Edits to a minibinder against an alphaproteobacterial protein-tyrosine-phosphatase

A loop proline, next to an arginine, is the landmark of this site on a protein-tyrosine-phosphatase from Alphaproteobacteria. The binder is a 65-residue helical miniprotein. All structures and binding outcomes described here are computational estimates, and none has been measured.

Target sequence: MTHFLDRPFAFSALAAPGLGPNGLMLCRCPGLRGGQPRTATPGSTTALEADLTLLASNGATDLVTLIGEDERGNLGVGALPRLAMDKGLSWREFPITDRTAPASGRQAEFDQLLDELLTDLAAGRRVAIHCQAGLGRTGLLAAGLLVRSGTGPDDAIALVRSARPGSIETSGQEDFIRKIEFRGLE

Starting binder sequence: MMYEVKDDAKNMERMKEFARYMKKTGGVNGLYVYMDALFNYYKKGLLSKESLEELLEVVEELKKQ

In silico complex, binder last:
């Protein structure tokens, strides 16, 4: 475990007609460092600033954080919301429990998030999305945006996985994506 | 396609093909993204340490091309 190389911070670009002219950036939680996949080395302000700067310098205008305050604290990235806003990113939070989809009681909030993000994307904003690993919950939201804007669910899952391998980690997440309703263009 | 990876010859060849695809479509950045997936699979017990190390060697070779 201690012999694994540090993984440079990188994002996956995802472009599609329904995602506006600039599309999405999918990534792991900014600020995480370390070589052990089972436990993250606590983030640092320096690493967090560097990773957020990389996103902003590559055109991100928005950051959607799918990990709640407790999870951010446990990861050592409690400064993430403040530093994202300091870098000029419009910051949103929508916590989703690891390896799950949004609970049924939160469906209206999730649909509203999808619609707001699609409006922002159509206006030319570039939206970065992350959770801890940037795979399950991040892929769920990315595929949800594709489905909501008219891509079939299986095609949406395939597009996200082609851009970021390992995305959409559980059958529950896949099932949730298959139930998202296409909004239509109005 | 890669969310349930097991250690067998078919899956290893598919993983190597995907590394080449990630390099072709995204250069070195694509390989860094691919490494995130490998570590996550390993964390979940879906990829052995030996397979992870073999795939990381493929990544290093692809970085030289």
């Amino acid at each position: 475990m201690t012999h694994f190389l540090d993984r440079p911070f990188a994002f996956s670009a995802l472009a599609a007609p329904g995602l506006g002219p600039n599309g999405l950036m999918l990534c792991r939680c900014p600020g995480l460092r370390g070589g052990q996949p089972r436990t993250a080395t606590p983030g640092s302000t320096t690493a967090l600033e560097a990773d957020l700067t990389l996103l902003a310098s590559n055109g991100a205008t928005d950051l959607v954080t799918l990990i709640g305050e407790d999870e951010r604290g446990n990861l050592g990235v409690g400064a993430l919301p403040r530093l994202a806003m300091d870098k000029g990113l419009s910051w949103r939070e929508f916590p989703i429990t690891d390896r799950t989809a949004p609970a049924s009681g939160r469906q209206a909030e999730f649909d509203q998030l999808l619609d707001e993000l699609l409006t922002d994307l159509a206006a030319g904003r570039r939206v970065a999305i992350h959770c801890q690993a940037g795979l399950g919950r991040t892929g769920l939201l990315a595929a949800g945006l594709l489905v909501r804007s008219g891509t079939g669910p299986d095609d949406a899952i395939a597009l996200v996985r082609s851009a970021r391998p390992g995305s959409i980690e559980t059958s529950g997440q896949e099932d949730f994506i298959r139930k998202i309703e296409f909004r239509g263009l109005e | 396609m890669m969310y349930e990876v097991k250690d067998d010859a078919k899956n290893m060849e598919r993983m190597k093909e995907f590394a080449r695809y990630m390099k072709k479509t995204g250069g070195v950045n694509g390989l860094y993204v691919y490494m995130d997936a490998l570590f996550n699979y390993y964390k979940k017990g879906l990829l052995s340490k030996e397979s992870l190390e073999e795939l990381l060697e493929v990544v290093e070779e692809l970085k030289k091309q």

In the starting model, the binder's second helix supplies most of the interface. Its Tyr32, Met35 and Phe39 lie along the target's N-terminal loop, Asp36 faces a group of target arginines, and Asn40 and Lys44 reach target Glu169. The landmark, target Pro165, meets binder Ala37 together with Phe18 and Met22 of the first helix. Each mutant is made from, and compared with, the working design, meaning the best design so far.

(1) Y32W reduces predicted binding. Binder Tyr32, in the second helix, rests against target Pro8, and tryptophan keeps that contact while also reaching Ala10. The added contact does not explain the loss, although the larger ring may fit this loop less comfortably. Tyrosine stays.

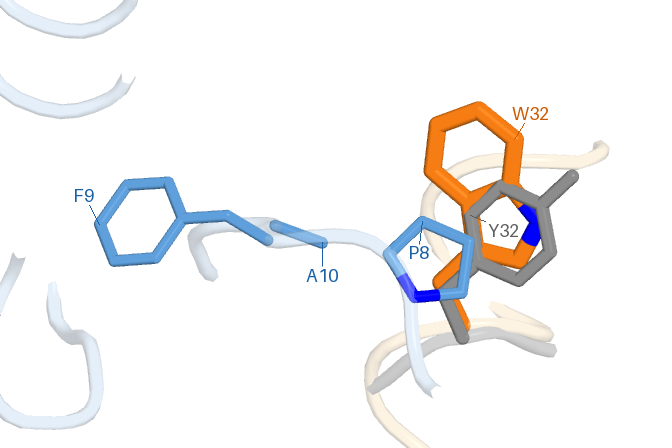
Y32W beside target Pro8, Phe9 and Ala10, with the old side chain in gray, the new one in orange and target residues in blue. Here and below, any dashes link polar atoms that lie close in one sampled model; the text follows the consensus of the predictions, so the two can differ.

(2) F39G is predicted to be very harmful. The ring of binder Phe39, further along the same helix, lies against target Phe4 and Arg7, whereas the glycine mutant cannot be placed reliably on the target. Glycine removes a broad nonpolar surface and tends to loosen helices, and either effect could contribute.

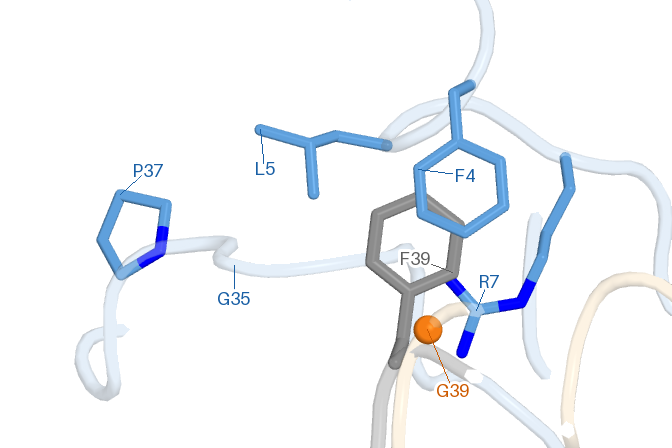
F39G with target Phe4, Leu5, Arg7 and Pro37.

(3) With D36W, the binder ranks far lower. Its Asp36, midway along the second helix, forms salt bridges with target Arg7, Arg28 and Arg164. With tryptophan there, the model finds no dependable bound arrangement, probably because a bulky neutral ring cannot balance the clustered positive charges as a small carboxylate does.

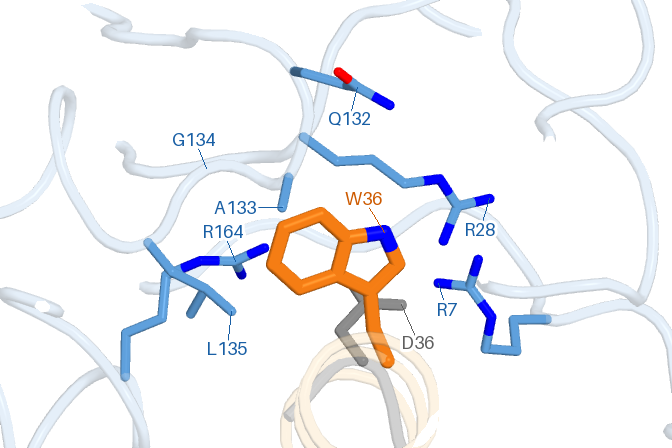
D36W laid onto the working design's pose, among target Arg7, Arg28 and Arg164.

(4) F39I and Y42R together reduce predicted binding. Both original binder rings, on the second helix, touch target Phe4. Ile39 keeps the contact with target Arg7 but loses Phe4, and Arg42 finds no lasting partner. Loss of aromatic packing around Phe4 is a plausible cause, but neither edit can be blamed alone.

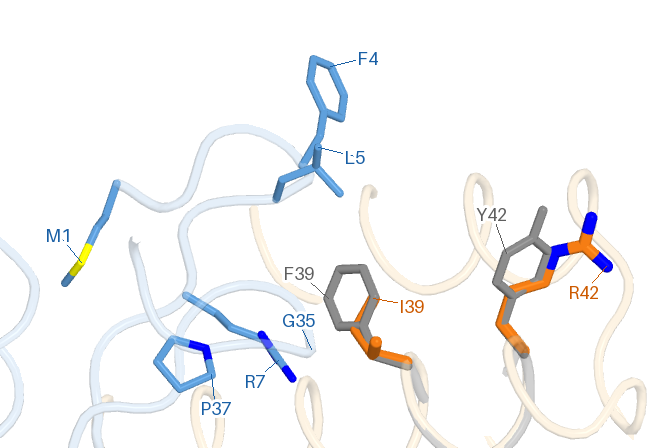
F39I and Y42R near target Phe4, Leu5 and Arg7.

(5) D36Y makes the design much less likely to bind, by the model. The salt bridges from binder Asp36 to the target arginines give way to a complex of uncertain geometry. Tyrosine offers a hydroxyl, but a polar group on a large uncharged ring is apparently no substitute for aspartate.

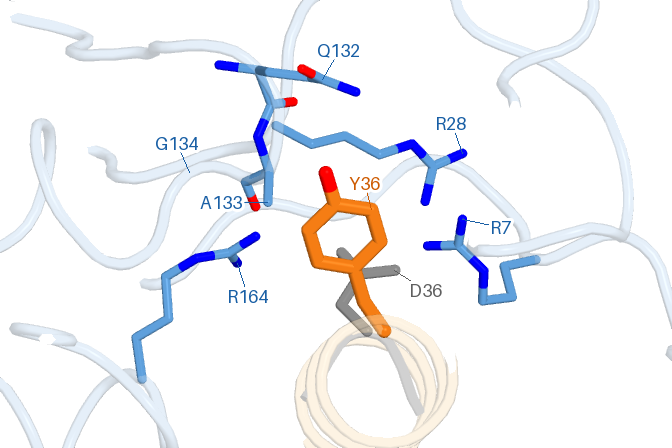
D36Y superimposed on the working design's pose, with target Arg7, Arg28 and Arg164.

(6) V33T improves predicted binding. Binder Val33, early in the second helix, leans on target Arg164, whereas threonine sits against Ala10 and Phe11. Threonine has nearly the shape of valine, with a hydroxyl replacing a methyl, and may better suit a spot bordered by loop backbone and an arginine, although no new hydrogen bond is evident. V33T enters the working design.

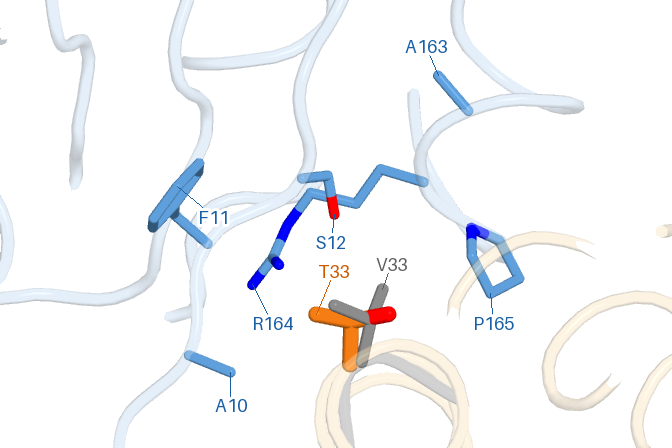
V33T with target Ala10, Phe11, Arg164 and Pro165.

(7) The Y32N mutant ranks far lower. Binder Tyr32 now covers both Pro8 and Ala10 of the target, and with asparagine the binder has no convincing placement. Aromatic faces stack well on proline rings, an interaction that a short polar amide is unlikely to reproduce.

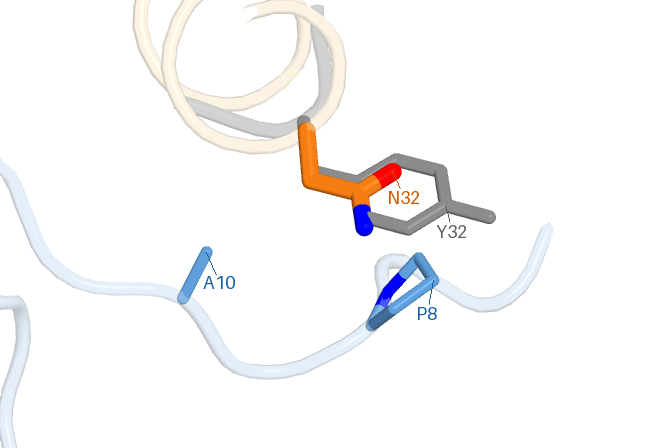
Y32N next to target Pro8 and Ala10.

(8) N40H is predicted to be helpful. Binder Asn40, a helical turn beyond Asp36, touches target Leu135 and hydrogen-bonds to Glu169. Histidine preserves both interactions and adds close contact with Ala133 and Glu169, suggesting that its ring fills the space better while still donating a hydrogen bond. Binder Tyr41 also recovers the contacts with target Gly166 that it has in the starting model. N40H is carried forward.

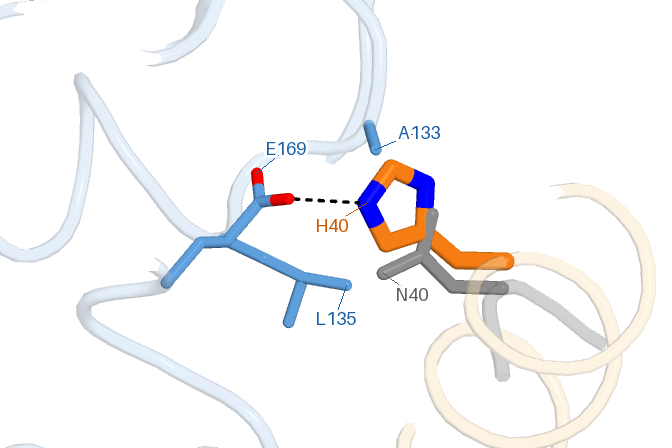
N40H among target Ala133, Leu135 and Glu169.

(9) Y41R reduces predicted binding. Binder Tyr41, late in the second helix, lies over target Gly166 and hydrogen-bonds to its backbone, while arginine makes no persistent contact. A rigid ring probably suits this exposed backbone better than a flexible charged chain. Binder Asn29 gains a hydrogen bond to the backbone of target Phe11, evidently without making up the difference.

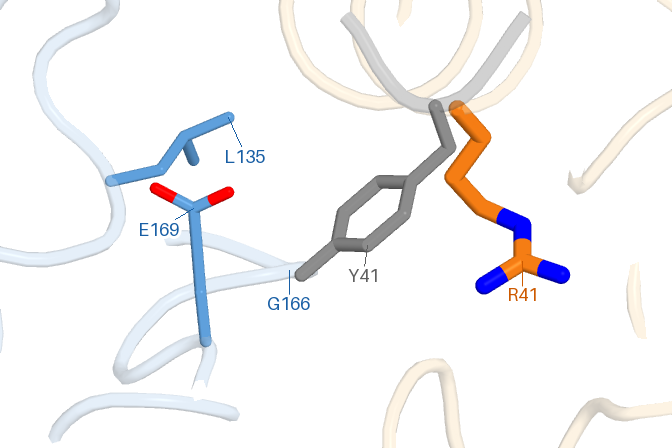
Y41R near target Leu135, Gly166 and Glu169.

(10) D36W, now made alongside Thr33 and His40, is again predicted to be very harmful. Binder Asp36 still pairs with target Arg7, Arg28 and Arg164, and its replacement leaves the docking unresolved. The gains at nearby positions do not appear to relieve the need for this acid.

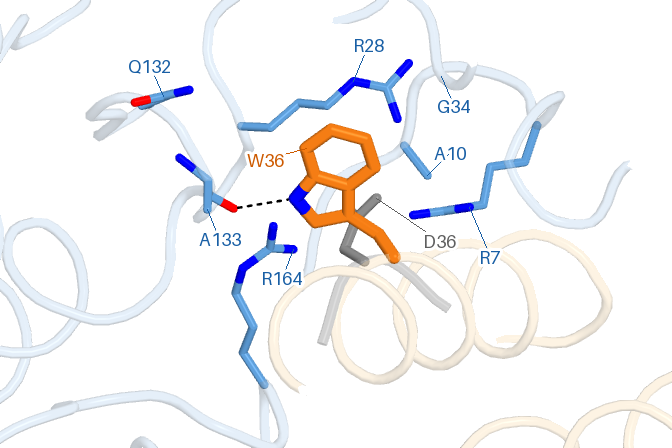
D36W with target Arg7, Arg28, Gln132 and Arg164.

(11) M35W leaves the design less likely to bind, by the model. Binder Met35, in the second helix, contacts target Arg7, and tryptophan spreads further onto Phe4, Asp6 and Pro8. Binder Tyr42 and Leu52 also gain contact with target Phe4, and binder Asn29 bonds to the backbone of target Phe11. These gains do not explain the outcome, and they show that a broader interface need not rank higher.

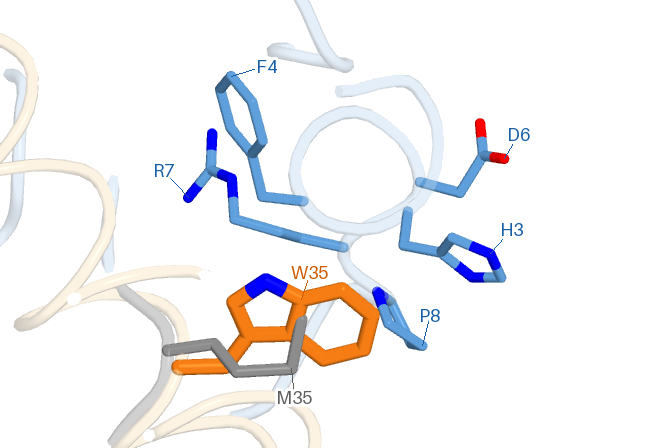
M35W along target Phe4, Asp6, Arg7 and Pro8.

(12) A37G greatly reduces predicted binding. Binder Ala37, in the middle of the second helix, only grazes target Leu135, Pro165 and Gly166, yet the glycine mutant yields no trustworthy complex. Alanine may matter both as a small space filler and as a support for the helix right beside Asp36.

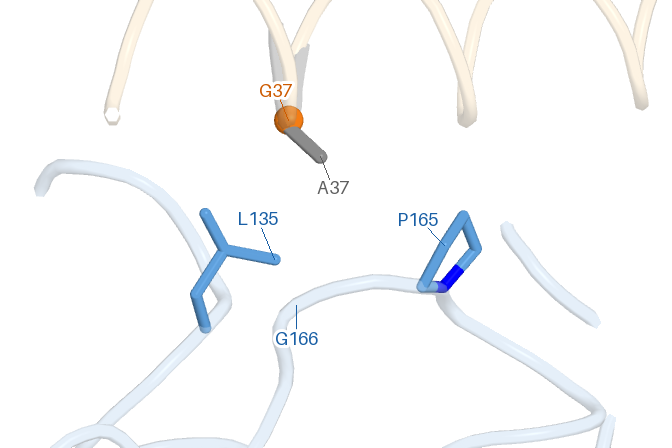
A37G laid onto the working design's pose, facing target Leu135, Pro165 and Gly166.

(13) The double mutant K43N, K44R ranks higher. At the far end of the second helix, binder Lys43 has no stable partner in the working design, and Lys44 sits near the like charge of target Arg99. Asn43 merely brushes target Pro37. Arg44 forms salt bridges with target Asp98 and Glu169 and lies against Arg99, so its broad guanidinium group may gain enough from the acids to offset the repulsion. The contributions of the edits are not separated, and both join the working design.

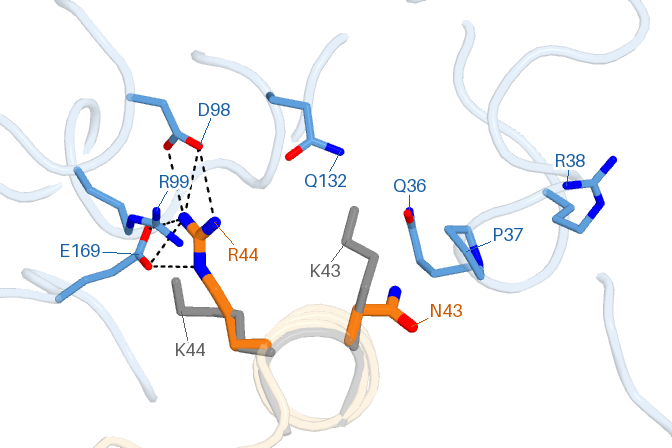
K43N and K44R with target Pro37, Asp98, Arg99 and Glu169.

(14) For Y32M, predicted binding is sharply reduced. Methionine reaches target Pro8 and Ala10 just as binder Tyr32 does, but binder Met35 loses target Arg7, and binder Tyr41 loses its hold on target Gly166. Taken with the tryptophan and asparagine mutants, this suggests that a ring of tyrosine's size helps seat the whole helix.

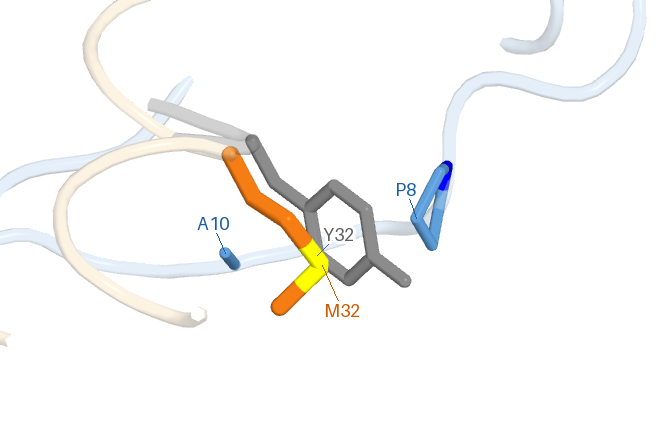
Y32M beside target Pro8 and Ala10.

(15) A37F is predicted to be harmful. Phenylalanine turns the light touch of binder Ala37 into fuller contact with target Pro165 and Gly166. However, binder Tyr34 loses Pro165, and binder Tyr41 loses both its packing and its hydrogen bond at Gly166. The new ring seems to take this surface at its neighbours' expense.

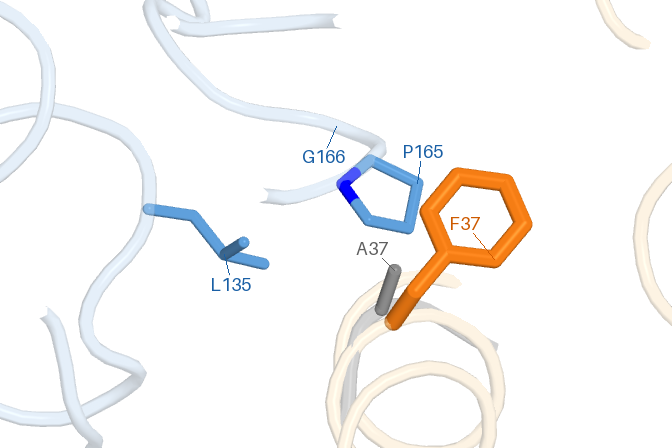
A37F facing target Leu135, Pro165 and Gly166.

(16) Combining K6P with M35I gives a mutant that ranks far lower. Binder position 6 lies in a loop and has no sustained target contact with either residue, while Ile35 touches target Arg7 as methionine does. Binder Tyr32 loses target Ala10, and binder Asn29 gains a hydrogen bond to the backbone of target Phe11. These small shifts hardly explain so large a drop. Proline could distort the loop, or beta-branched isoleucine could strain the helix, but neither edit is tested alone.

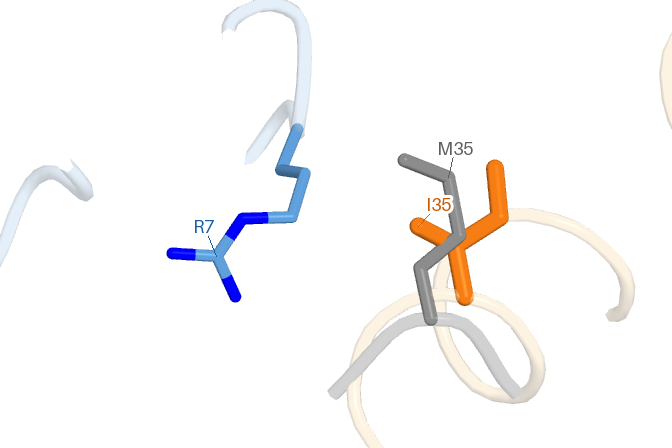
M35I beside target Arg7.

(17) A37I makes binding much less likely, by the model. Isoleucine presses against target Leu135 and Pro165, which binder Ala37 only skims. Binder Thr33 loses target Ala10 and Phe11, and binder Tyr34 loses Pro165, although binder Asn43 gains a hydrogen bond to the backbone of target Gln36. The branched side chain may wedge the helix out of position, consistent with a space best suited to alanine.

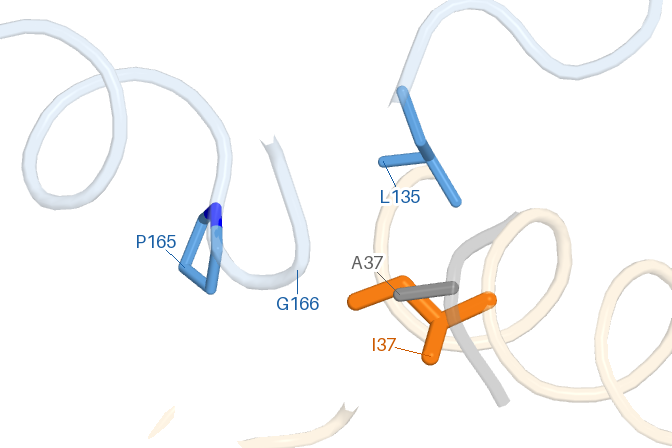
A37I with target Leu135, Pro165 and Gly166.

The best design overall is mutant 13, which carries V33T, N40H, K43N and K44R. It ranks far above the starting design, and its interface is predicted with confidence.

Final binder sequence: MMYEVKDDAKNMERMKEFARYMKKTGGVNGLYTYMDALFHYYNRGLLSKESLEELLEVVEELKKQ

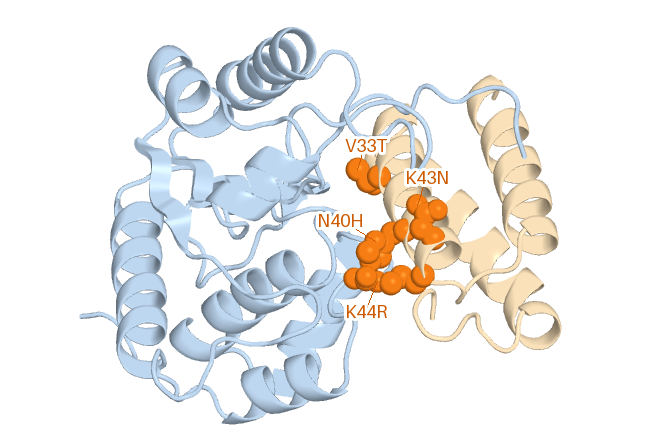
The whole final complex, with the target in pale blue, the binder in pale orange and side chains that differ from the start as orange spheres.

For this target, the predictions favor a helix that presents a small acid, binder Asp36, to target Arg7, Arg28 and Arg164. Around it they favor aromatic binder residues: Tyr32 against target Pro8 and Ala10, Phe39 against Arg7, and Tyr41 at the backbone of Gly166. Among the residues tried, binder position 37 does best with alanine and position 35 with methionine. Polar side chains complete the preferred surface, with binder Thr33 beside target Ala10 and Phe11, and binder His40 among target Ala133, Leu135 and Glu169. Binder Arg44, assessed only together with Asn43, bridges target Asp98 and Glu169.

The predictions disfavor large neutral rings at binder position 36, glycine at 37 or 39, and nonaromatic replacements at 32 or 41. They also disfavor extra bulk at 32, 35 or 37, even where the larger side chain touches more of the target.